# Reshaping a minibinder against a DUF967 domain protein

We begin with a helical minibinder of 81 residues, resting against the N-terminal loop and a helical patch of its target, a DUF967 domain protein from Dikarya.

Here is the target: MATTFTPPIPLIEKDIDAIIAAQSTIILPRFTATDAWEIGSSIRTRLLNHPKAVLISIILANQQPLFLATNHSGTSPDNSIWVSRKQKTVLRWGVPSYQMGAKFKGDEVAFAAKNALMGEKAGEYAIHGGAVPVFVKGVEGLVAVITVSGLAQEEDHGVVVEALRKFKEGLAE

And here is our starting design: MSEEERRKLAREVMEALKFLKYYVEEDQKEFKPQLKEAFEELKKSSEELKKEIAEELRKQIKKHKGTAKKILEENLKILES

Computed backbone of the complex, before any changes:
């Protein structure tokens, strides 16, 4: 049987400074629909043999979808709801959903109160890790949001950052 | 293991090592037994494959610091021993 070496997902501490530092490593020189396919496909391949099922989503800042796929069977419509809630946080505040969670120490009630999210509006957002903005050097604002839903939130965040780091390093080669 | 299987292992290991610096130090150290085992197998490779791996390792050593750099250096020593 062939020997394989599959490292765990590199995790980022749930701390604002650590999350910002990691975000600085994934500012891209470009972002196209072809790049979204490469990044999304790499996340899928990374998680193909993972015991948990995930949903992977990439949208442009105007919310046009560029990628939507599962790693394998086992997802449900709830994964789509979580993707939507996480990416909406990123679209509104321009930071990873994991960073918003770190800011409020996971306290969703405090998050909703601070932002005047009343009633069902509170449910439109999530401050759980897994949605990451894509920035391009020289471009004002985010150009896309990459989201994973289905792992522990720190792993959902970490796998997206890892994919962006690998993609960026591949461009420099 | 066959030479073809060693080439696959080499690609997997070197891809992981390229990004070793992005792991916290505790996790970097947890890879050491697996890496040692992998490099003891890679040591059995053809001289051509070992030269390819060593060249990439030296490139990565220049890009890493601290514990990650030491781990890369230790495995280069295994490969070339």
């Amino acid at each position: 049987m062939a020997t394989t070496f599959t490292p765990p997902i590199p995790l980022i501490e749930k701390d604002i400074d650590a999350i910002i530092a990691a975000q600085s490593t994934i500012i891209l020189p470009r972002f196209t629909a072809t790049d979204a396919w490469e990044i999304g496909s790499s996340i899928r391949t990374r998680l193909l043999n993972h015991p948990k099922a995930v949903l992977i989503s990439i949208i442009l800042a105007n919310q046009q979808p560029l990628f939507l796929a599962t790693n394998h069977s086992g997802t449900s419509p709830d994964n789509s709801i979580w993707v939507s809630r996480k990416q909406k946080t990123v679209l509104r505040w321009g930071v990873p959903s994991y960073q918003m969670g770190a800011k409020f120490k996971g306290d969703e009630v405090a998050f909703a109160a601070k932002n005047a999210l009343m009633g069902e509006k509170a449910g439109e957002y999530a401050i759980h890790g897994g949605a990451v903005p894509v920035f391009v050097k020289g471009v004002e604002g985010l150009v896309a949001v990459i989201t994973v839903s289905g792992l522990a939130q720190e792993e959902d965040h970490g796998v997206v950052v890892e994919a962006l780091r690998k993609f960026k390093e591949g461009l420099a080669e | 293991m066959s030479e073809e299987e060693r080439r696959k292992l080499a690609r997997e290991v070197m891809e992981a090592l390229k990004f070793l610096k992005y792991y916290v130090e505790e996790d970097q150290k947890e890879f050491k037994p697996q890496l040692k085992e992998a490099f003891e197998e890679l040591k059995k490779s053809s001289e051509e494959l070992k030269k390819e791996i060593a060249e990439e390792l030296r490139k990565q050593i220049k890009k890493h610091k601290g514990t990650a750099k030491k781990i890369l250096e230790e495995n280069l020593k295994i490969l070339e021993s």

Every structure and binding outcome we discuss is computed, not measured.

The target's F5 sits among the binder's V13, A16, Q34 and L35. Further along the loop, binder Y23 and F31 cover target prolines P7, P8 and P10. At the helical patch, binder F19 and Y22 lie against target R165, K166 and E169, while binder K18 pairs with target E173.

Each trial changes the best binder so far, which we call the parent.

## Trial 1: E to Q at positions 5 and 15, L to A at position 35

In the parent, E5 has no steady contact, E15 grazes target K166, and L35 rests against target F5. In the prediction, these changes render the binder far less sticky toward the target. No reliable pose emerges. Alanine may leave a hole beside F5, though we cannot separate that from the two lost charges. We keep the parent.

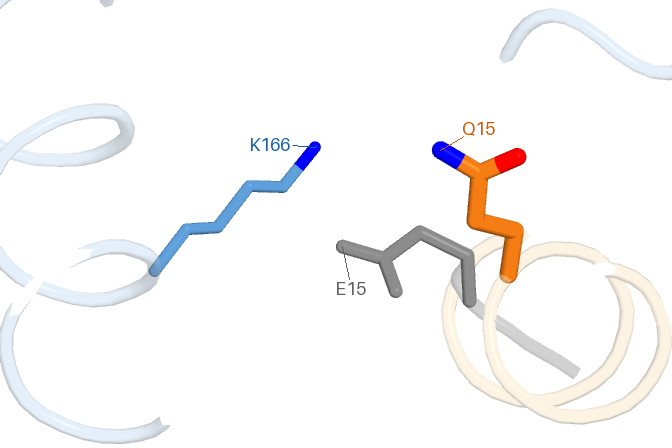
E to Q at position 15, overlaid on the parent's pose near target K166, with the old side chain gray, the new one orange and the target blue. Only one of the repeated predictions is pictured each time, with dashes for its possible hydrogen bonds; the text goes by what most predictions agree on, which may be fewer bonds.

## Trial 2: E to S at position 12, V to T at position 24, Q to M at position 34

Binder E12 brushes target F5, Q34 leans on it, and V24 has no steady partner. This variant is predicted to be a stronger binder than the parent, so all three changes carry forward.

S12 now meets target T4 and hydrogen-bonds to the backbone of F5. M34 stays against F5, and T24 remains unengaged. Binder L9 gains a backbone hydrogen bond to target T3, while binder M1 and E5 pick up target M1 and T3. A small serine may let the loop settle closer, but its contribution is not isolated.

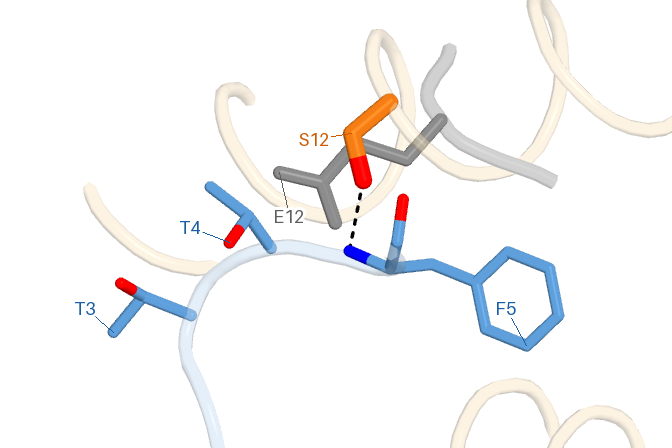
E to S at position 12, with target T3, T4 and F5.

## Trial 3: M to Q at position 1, K to H at position 18, M to V at position 34

Binder M1 touches target M1 and T3, K18 forms a salt bridge with target E173, and M34 covers target F5. If we build in these changes, the target is expected to find a far looser partner. The model cannot place it confidently. Histidine is mostly neutral and valine is short, so both charge pairing and packing may suffer. The parent stays.

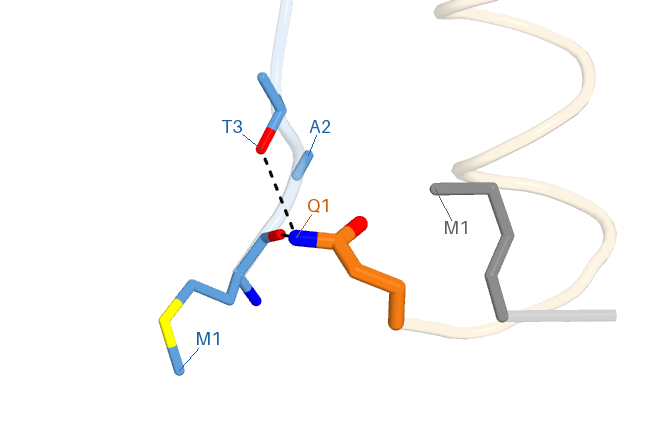
M to Q at position 1, with target M1, A2 and T3.

## Trial 4: L to T at position 9

Binder L9 lies against target T3 and T4, with a backbone hydrogen bond to T3. In the model, threonine renders the binder far less sticky, with no convincing pose, and we drop it. Threonine has the same backbone groups, so leucine's larger nonpolar side chain probably helps hold the loop in place.

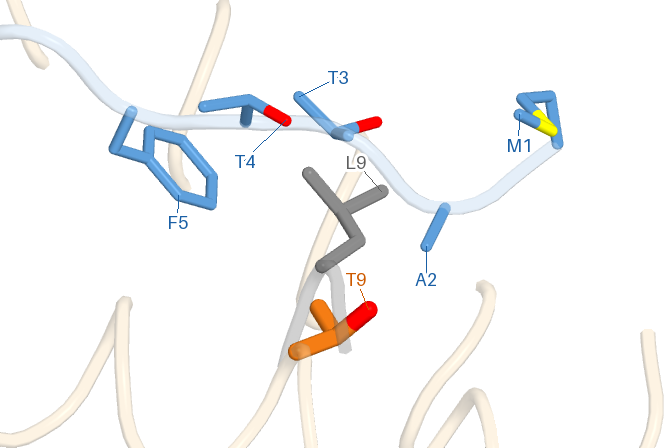
L to T at position 9, with target residues M1 through F5.

## Trial 5: K to Q at position 18

Here we change only the lysine that pairs with target E173. The glutamine variant is a weaker predicted binder than the parent, which we keep. Q18 only skims target E169 and E173, so the missing salt bridge is the likely cost.

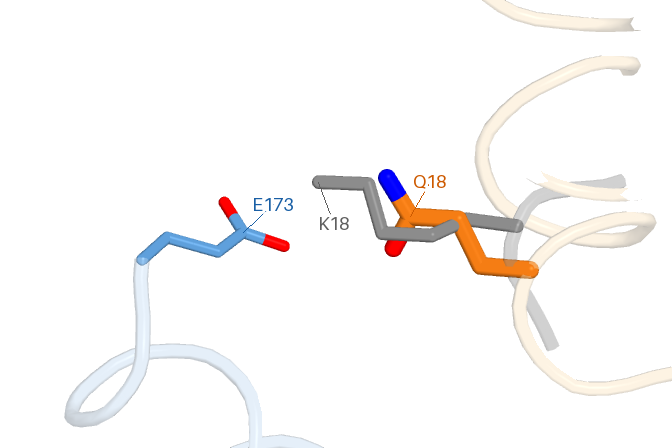
K to Q at position 18, with target E173.

## Trial 6: K to N at position 21, Y to W at position 23, L to I at position 35

Binder K21 grazes target E169, and L35 contacts target F5. Y23 sits on target P7 and P10 and hydrogen-bonds to the backbone of P8. With these changes installed, the target is predicted to find a far looser partner, and we leave them behind. There is no trustworthy pose. Tryptophan is bulkier and lacks tyrosine's hydroxyl, which makes it one suspect among three.

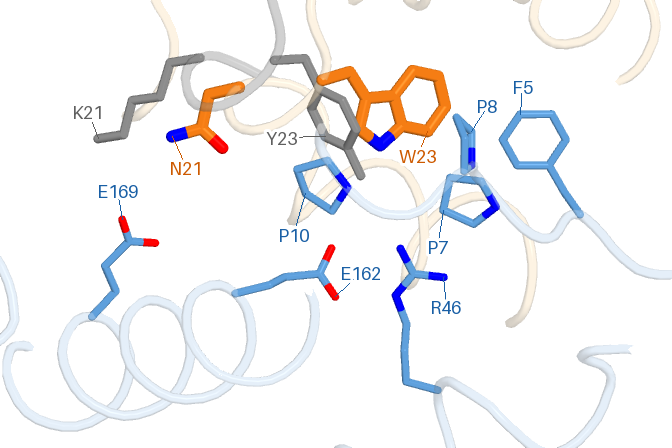
Y to W at position 23 and K to N at position 21, with target residues including P7, P8, P10 and E169.

## Trial 7: F to Y at position 19

Binder F19 lies across target K166 and E169. By computation, adding a hydroxyl renders the binder less sticky, so phenylalanine stays. Y19 touches the same two residues, and the contacts do not explain the loss.

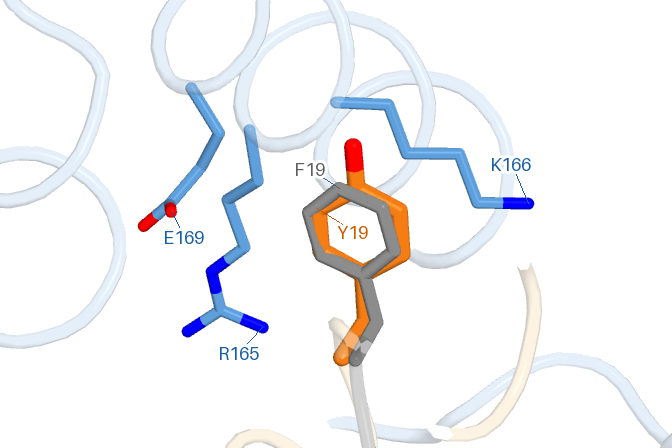
F to Y at position 19, with target R165, K166 and E169.

## Trial 8: E to V at position 5, K to L at position 8, K to R at position 21

Binder E5 and K8 rest on target T3 and T4, while K21 just reaches target E169. This variant is predicted to bind far more weakly than the parent, and we set it aside. It has no dependable pose. Nonpolar replacements may suit those threonines poorly, and valine is a weaker helix former, but the cause remains open.

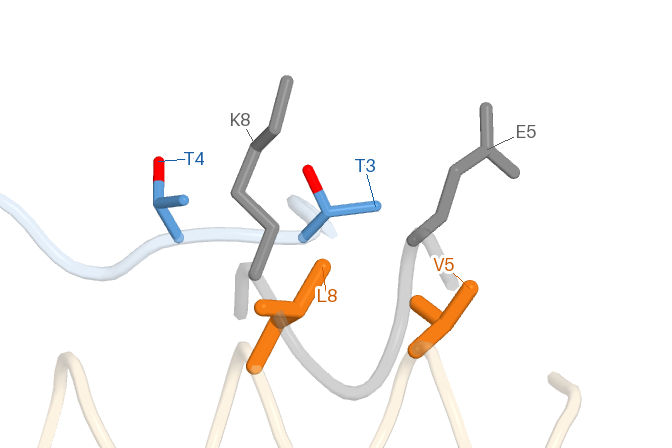
E to V at position 5 and K to L at position 8, with target T3 and T4.

## Trial 9: F to E at position 19

We return to the binder's ring over target K166 and E169. If glutamate is engineered in, the target is expected to find a far looser partner. No clear pose forms, and the parent stands. Perhaps this side chain gives up the ring's packing while placing its charge poorly between the lysine and the target's own glutamate.

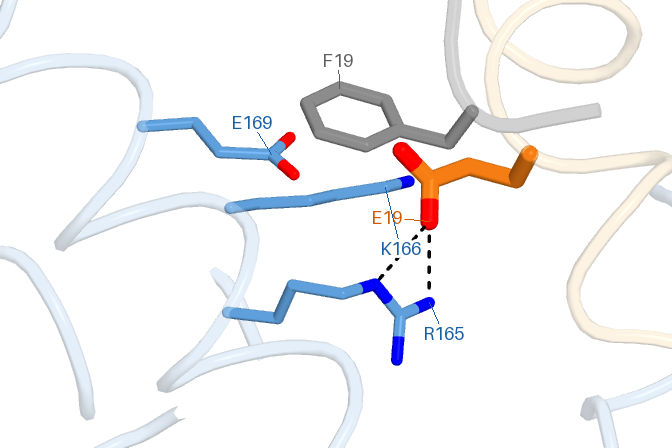
F to E at position 19, with target R165, K166 and E169.

## Trial 10: D to Q at position 27

D27, in the binder's second helix, makes no lasting contact with the target. In the prediction, glutamine renders the binder stickier, giving us a new parent.

Q27 hydrogen-bonds to the backbone of target I9 and L11 and nestles against P10 and L11. Binder F31 also gains target F5, while the two chains' M1 residues part. Glutamine is longer than aspartate and can both donate and accept hydrogen bonds, which probably lets it secure another stretch of loop.

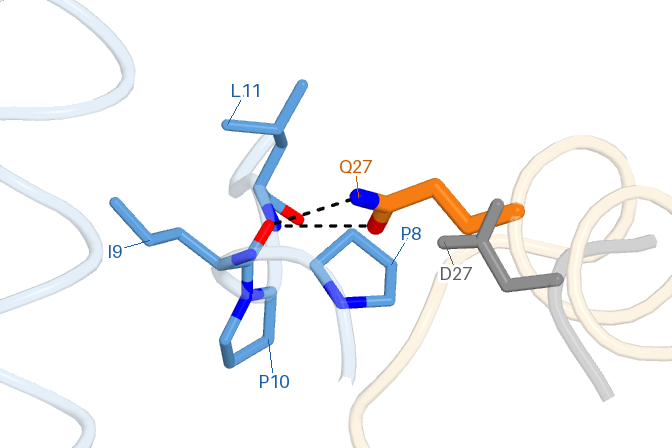
D to Q at position 27, with target P8, I9, P10 and L11.

## Trial 11: S to E at position 12, F to D at position 19, N to L at position 75

Binder S12 touches target F5 and bonds to its backbone, F19 covers target K166 and E169, and N75, in the fourth helix, has no steady contact. This variant is predicted to be a stronger binder than the parent, and all three changes carry forward.

D19 forms a salt bridge with target K166, despite the like charge of E169 nearby. E12 only brushes F5, and L75 stays unengaged. Binder L9 shifts its packing from target T3 and T4 to F5, and binder E5 releases T3.

Recall how glutamate fared at position 19. The shorter aspartate may position its charge better, but the parent differs and two other changes come along, so we cannot credit it alone.

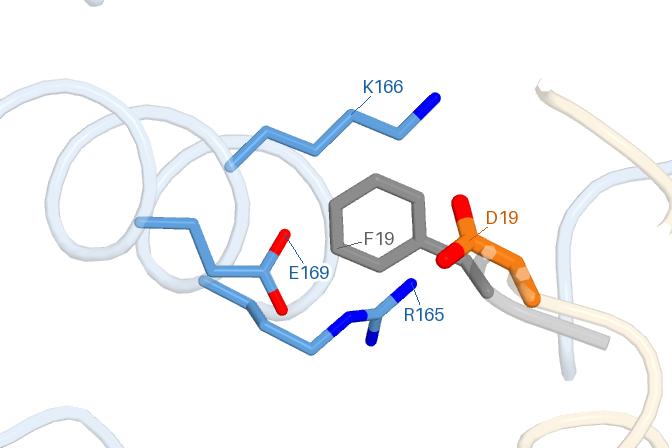
F to D at position 19, with target R165, K166 and E169.

## Trial 12: M to Q at position 34

Binder M34 now contacts target F5 and T6. If we restore glutamine, the target is predicted to find an essentially unchanged partner, so methionine stays. Q34 keeps both contacts and adds a hydrogen bond to the T6 backbone, while binder A16 loses target P7. Gain and loss may cancel.

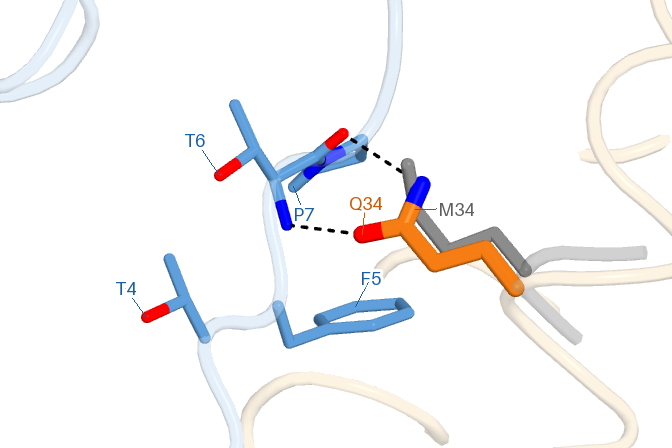
M to Q at position 34, with target T4, F5, T6 and P7.

## Trial 13: A to L at position 38

A38, in the binder's second helix, scarcely reaches target F5. In the model, leucine renders the binder less sticky. L38 does press against F5, but binder L9 and L35 both lose that ring. The added bulk seems to displace two contacts to make one, and we keep alanine.

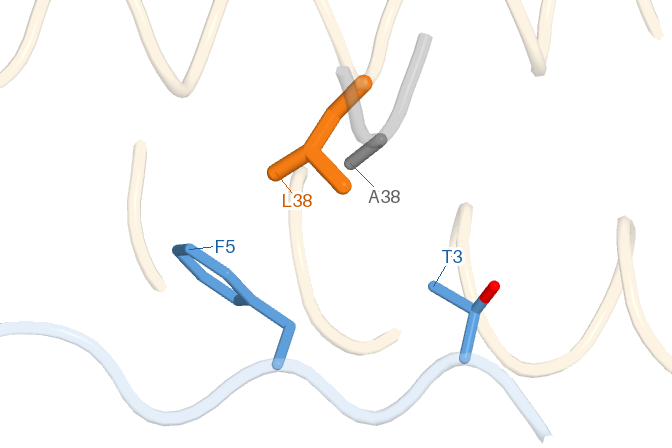
A to L at position 38, with target T3 and F5.

## Trial 14: Q to S at position 27, M to K at position 34, Q to L at position 60

Binder Q27 holds the backbone of target I9 and L11, M34 covers target F5 and T6, and Q60 has no steady partner. This variant is a far weaker predicted binder than the parent, which remains. With no reliable pose, we can only infer that serine falls short of the loop, or that lysine's charge is unwelcome beside F5.

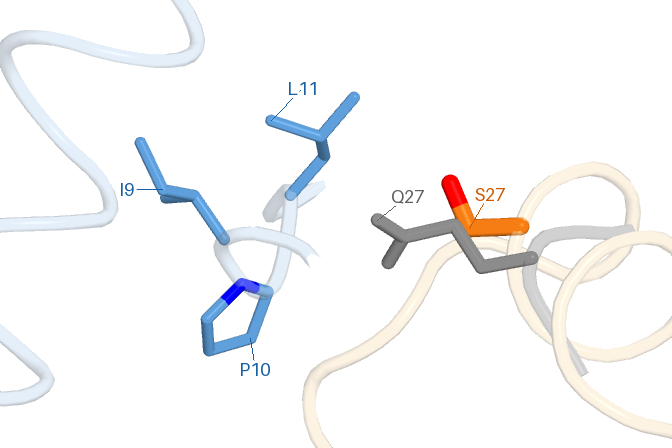
Q to S at position 27, with target I9, P10 and L11.

## Trial 15: E to W at position 5, Q to T at position 27, F to V at position 31

Binder E5 grazes target A2, Q27 grips target I9 through L11, and F31 spans target F5, P7 and P8. Given these changes, the target is expected to find a far looser partner, and we discard them. The placement is uncertain, but shortening both 27 and 31 plausibly leaves much of the loop unsupported.

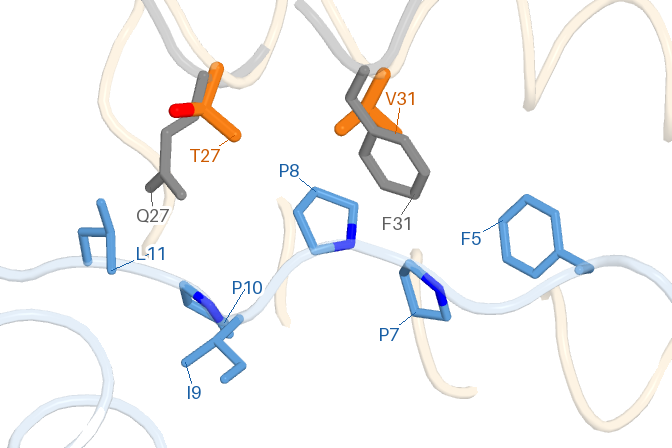
F to V at position 31 and Q to T at position 27, with target F5 and P7 through L11.

## Trial 16: V to L at position 13, Y to S at position 22, Q to M at position 27

Binder V13 touches target F5, Y22 lies along target R165, and Q27 bonds to the target's loop backbone. By computation, these changes render the binder far less sticky, without a credible pose. Methionine cannot replace glutamine's hydrogen bonds, though crowding at F5 or losing the tyrosine ring could also matter. We keep the parent.

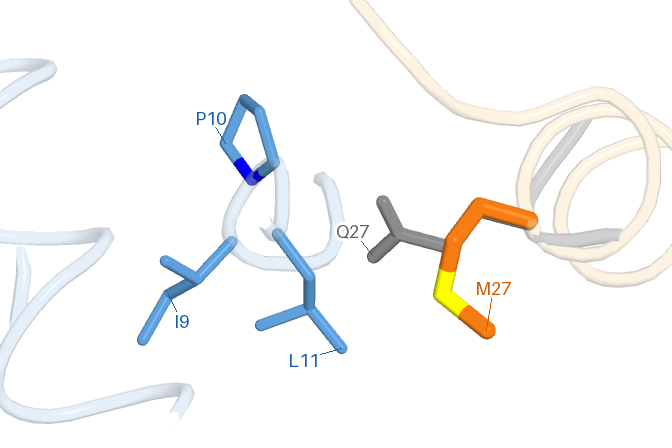
Q to M at position 27, overlaid on the parent's pose, with target I9, P10 and L11.

## Trial 17: E to T at position 56

E56 sits in the binder's third helix, without steady target contact. The threonine variant is predicted to bind about as well as the parent, and is not adopted. T56 is equally unengaged, which likely explains the result.

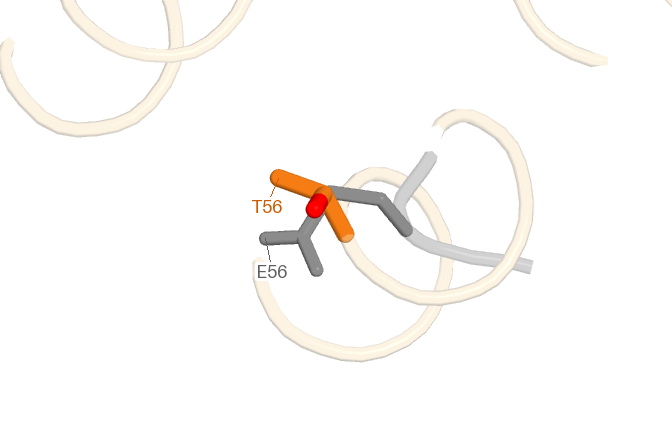
E to T at position 56, with no target residue near enough to draw.

## Trial 18: M to Y at position 1, E to W at position 12, Y to V at position 23

Binder M1 touches target T3, E12 brushes target F5, and Y23 covers target P8 and P10 while bonding to the P8 backbone. If these changes go in, the target is predicted to find a far looser partner, so the parent stays. No pose is convincing. Valine lacks tyrosine's ring and hydroxyl, and the two new aromatics may also crowd the loop.

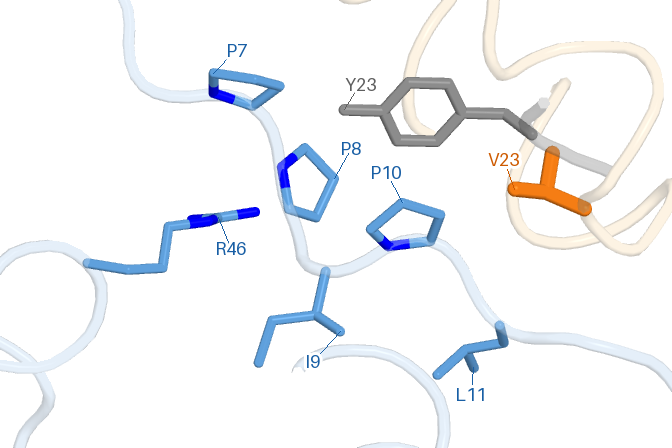
Y to V at position 23, with target P7 through L11 and R46.

## The final design and what this target wants

The best design comes from trial 11: MSEEERRKLAREVMEALKDLKYYTEEQQKEFKPMLKEAFEELKKSSEELKKEIAEELRKQIKKHKGTAKKILEELLKILES

It carries F to D at position 19, V to T at position 24, D to Q at position 27, Q to M at position 34 and N to L at position 75. It is predicted to bind far better than the start, with a confidently modelled interface.

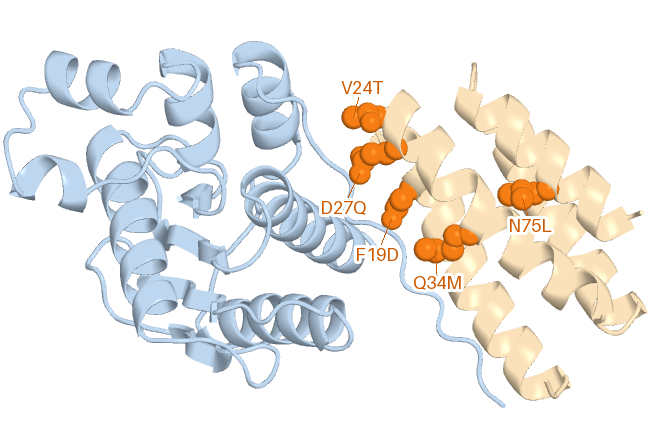
The final complex, with the target pale blue, the binder pale orange and side chains that differ from the start as orange spheres.

So what do the predictions favor? First, a snug, largely nonpolar pocket for target F5, built from binder L9, V13, A16, F31 and L35. Position 34 accepts methionine or glutamine, and position 38 does better small.

Second, they favor side chains that both pack against the target's loop and hydrogen-bond to its backbone: tyrosine at binder position 23 and glutamine at 27, the latter being the one gain we can assign to a single change.

Third, at the helical patch, the favored design sets Y22 against target R165 and D19 against target K166. Lysine at binder position 18 does better than glutamine, although its salt bridge is not among the final model's main contacts.

The predictions discourage threonine at binder position 9, leucine at 38, and tyrosine or glutamate in place of F19. Replacing Y23, Q27, F31 or L35 also looks risky, though that evidence comes from combined changes.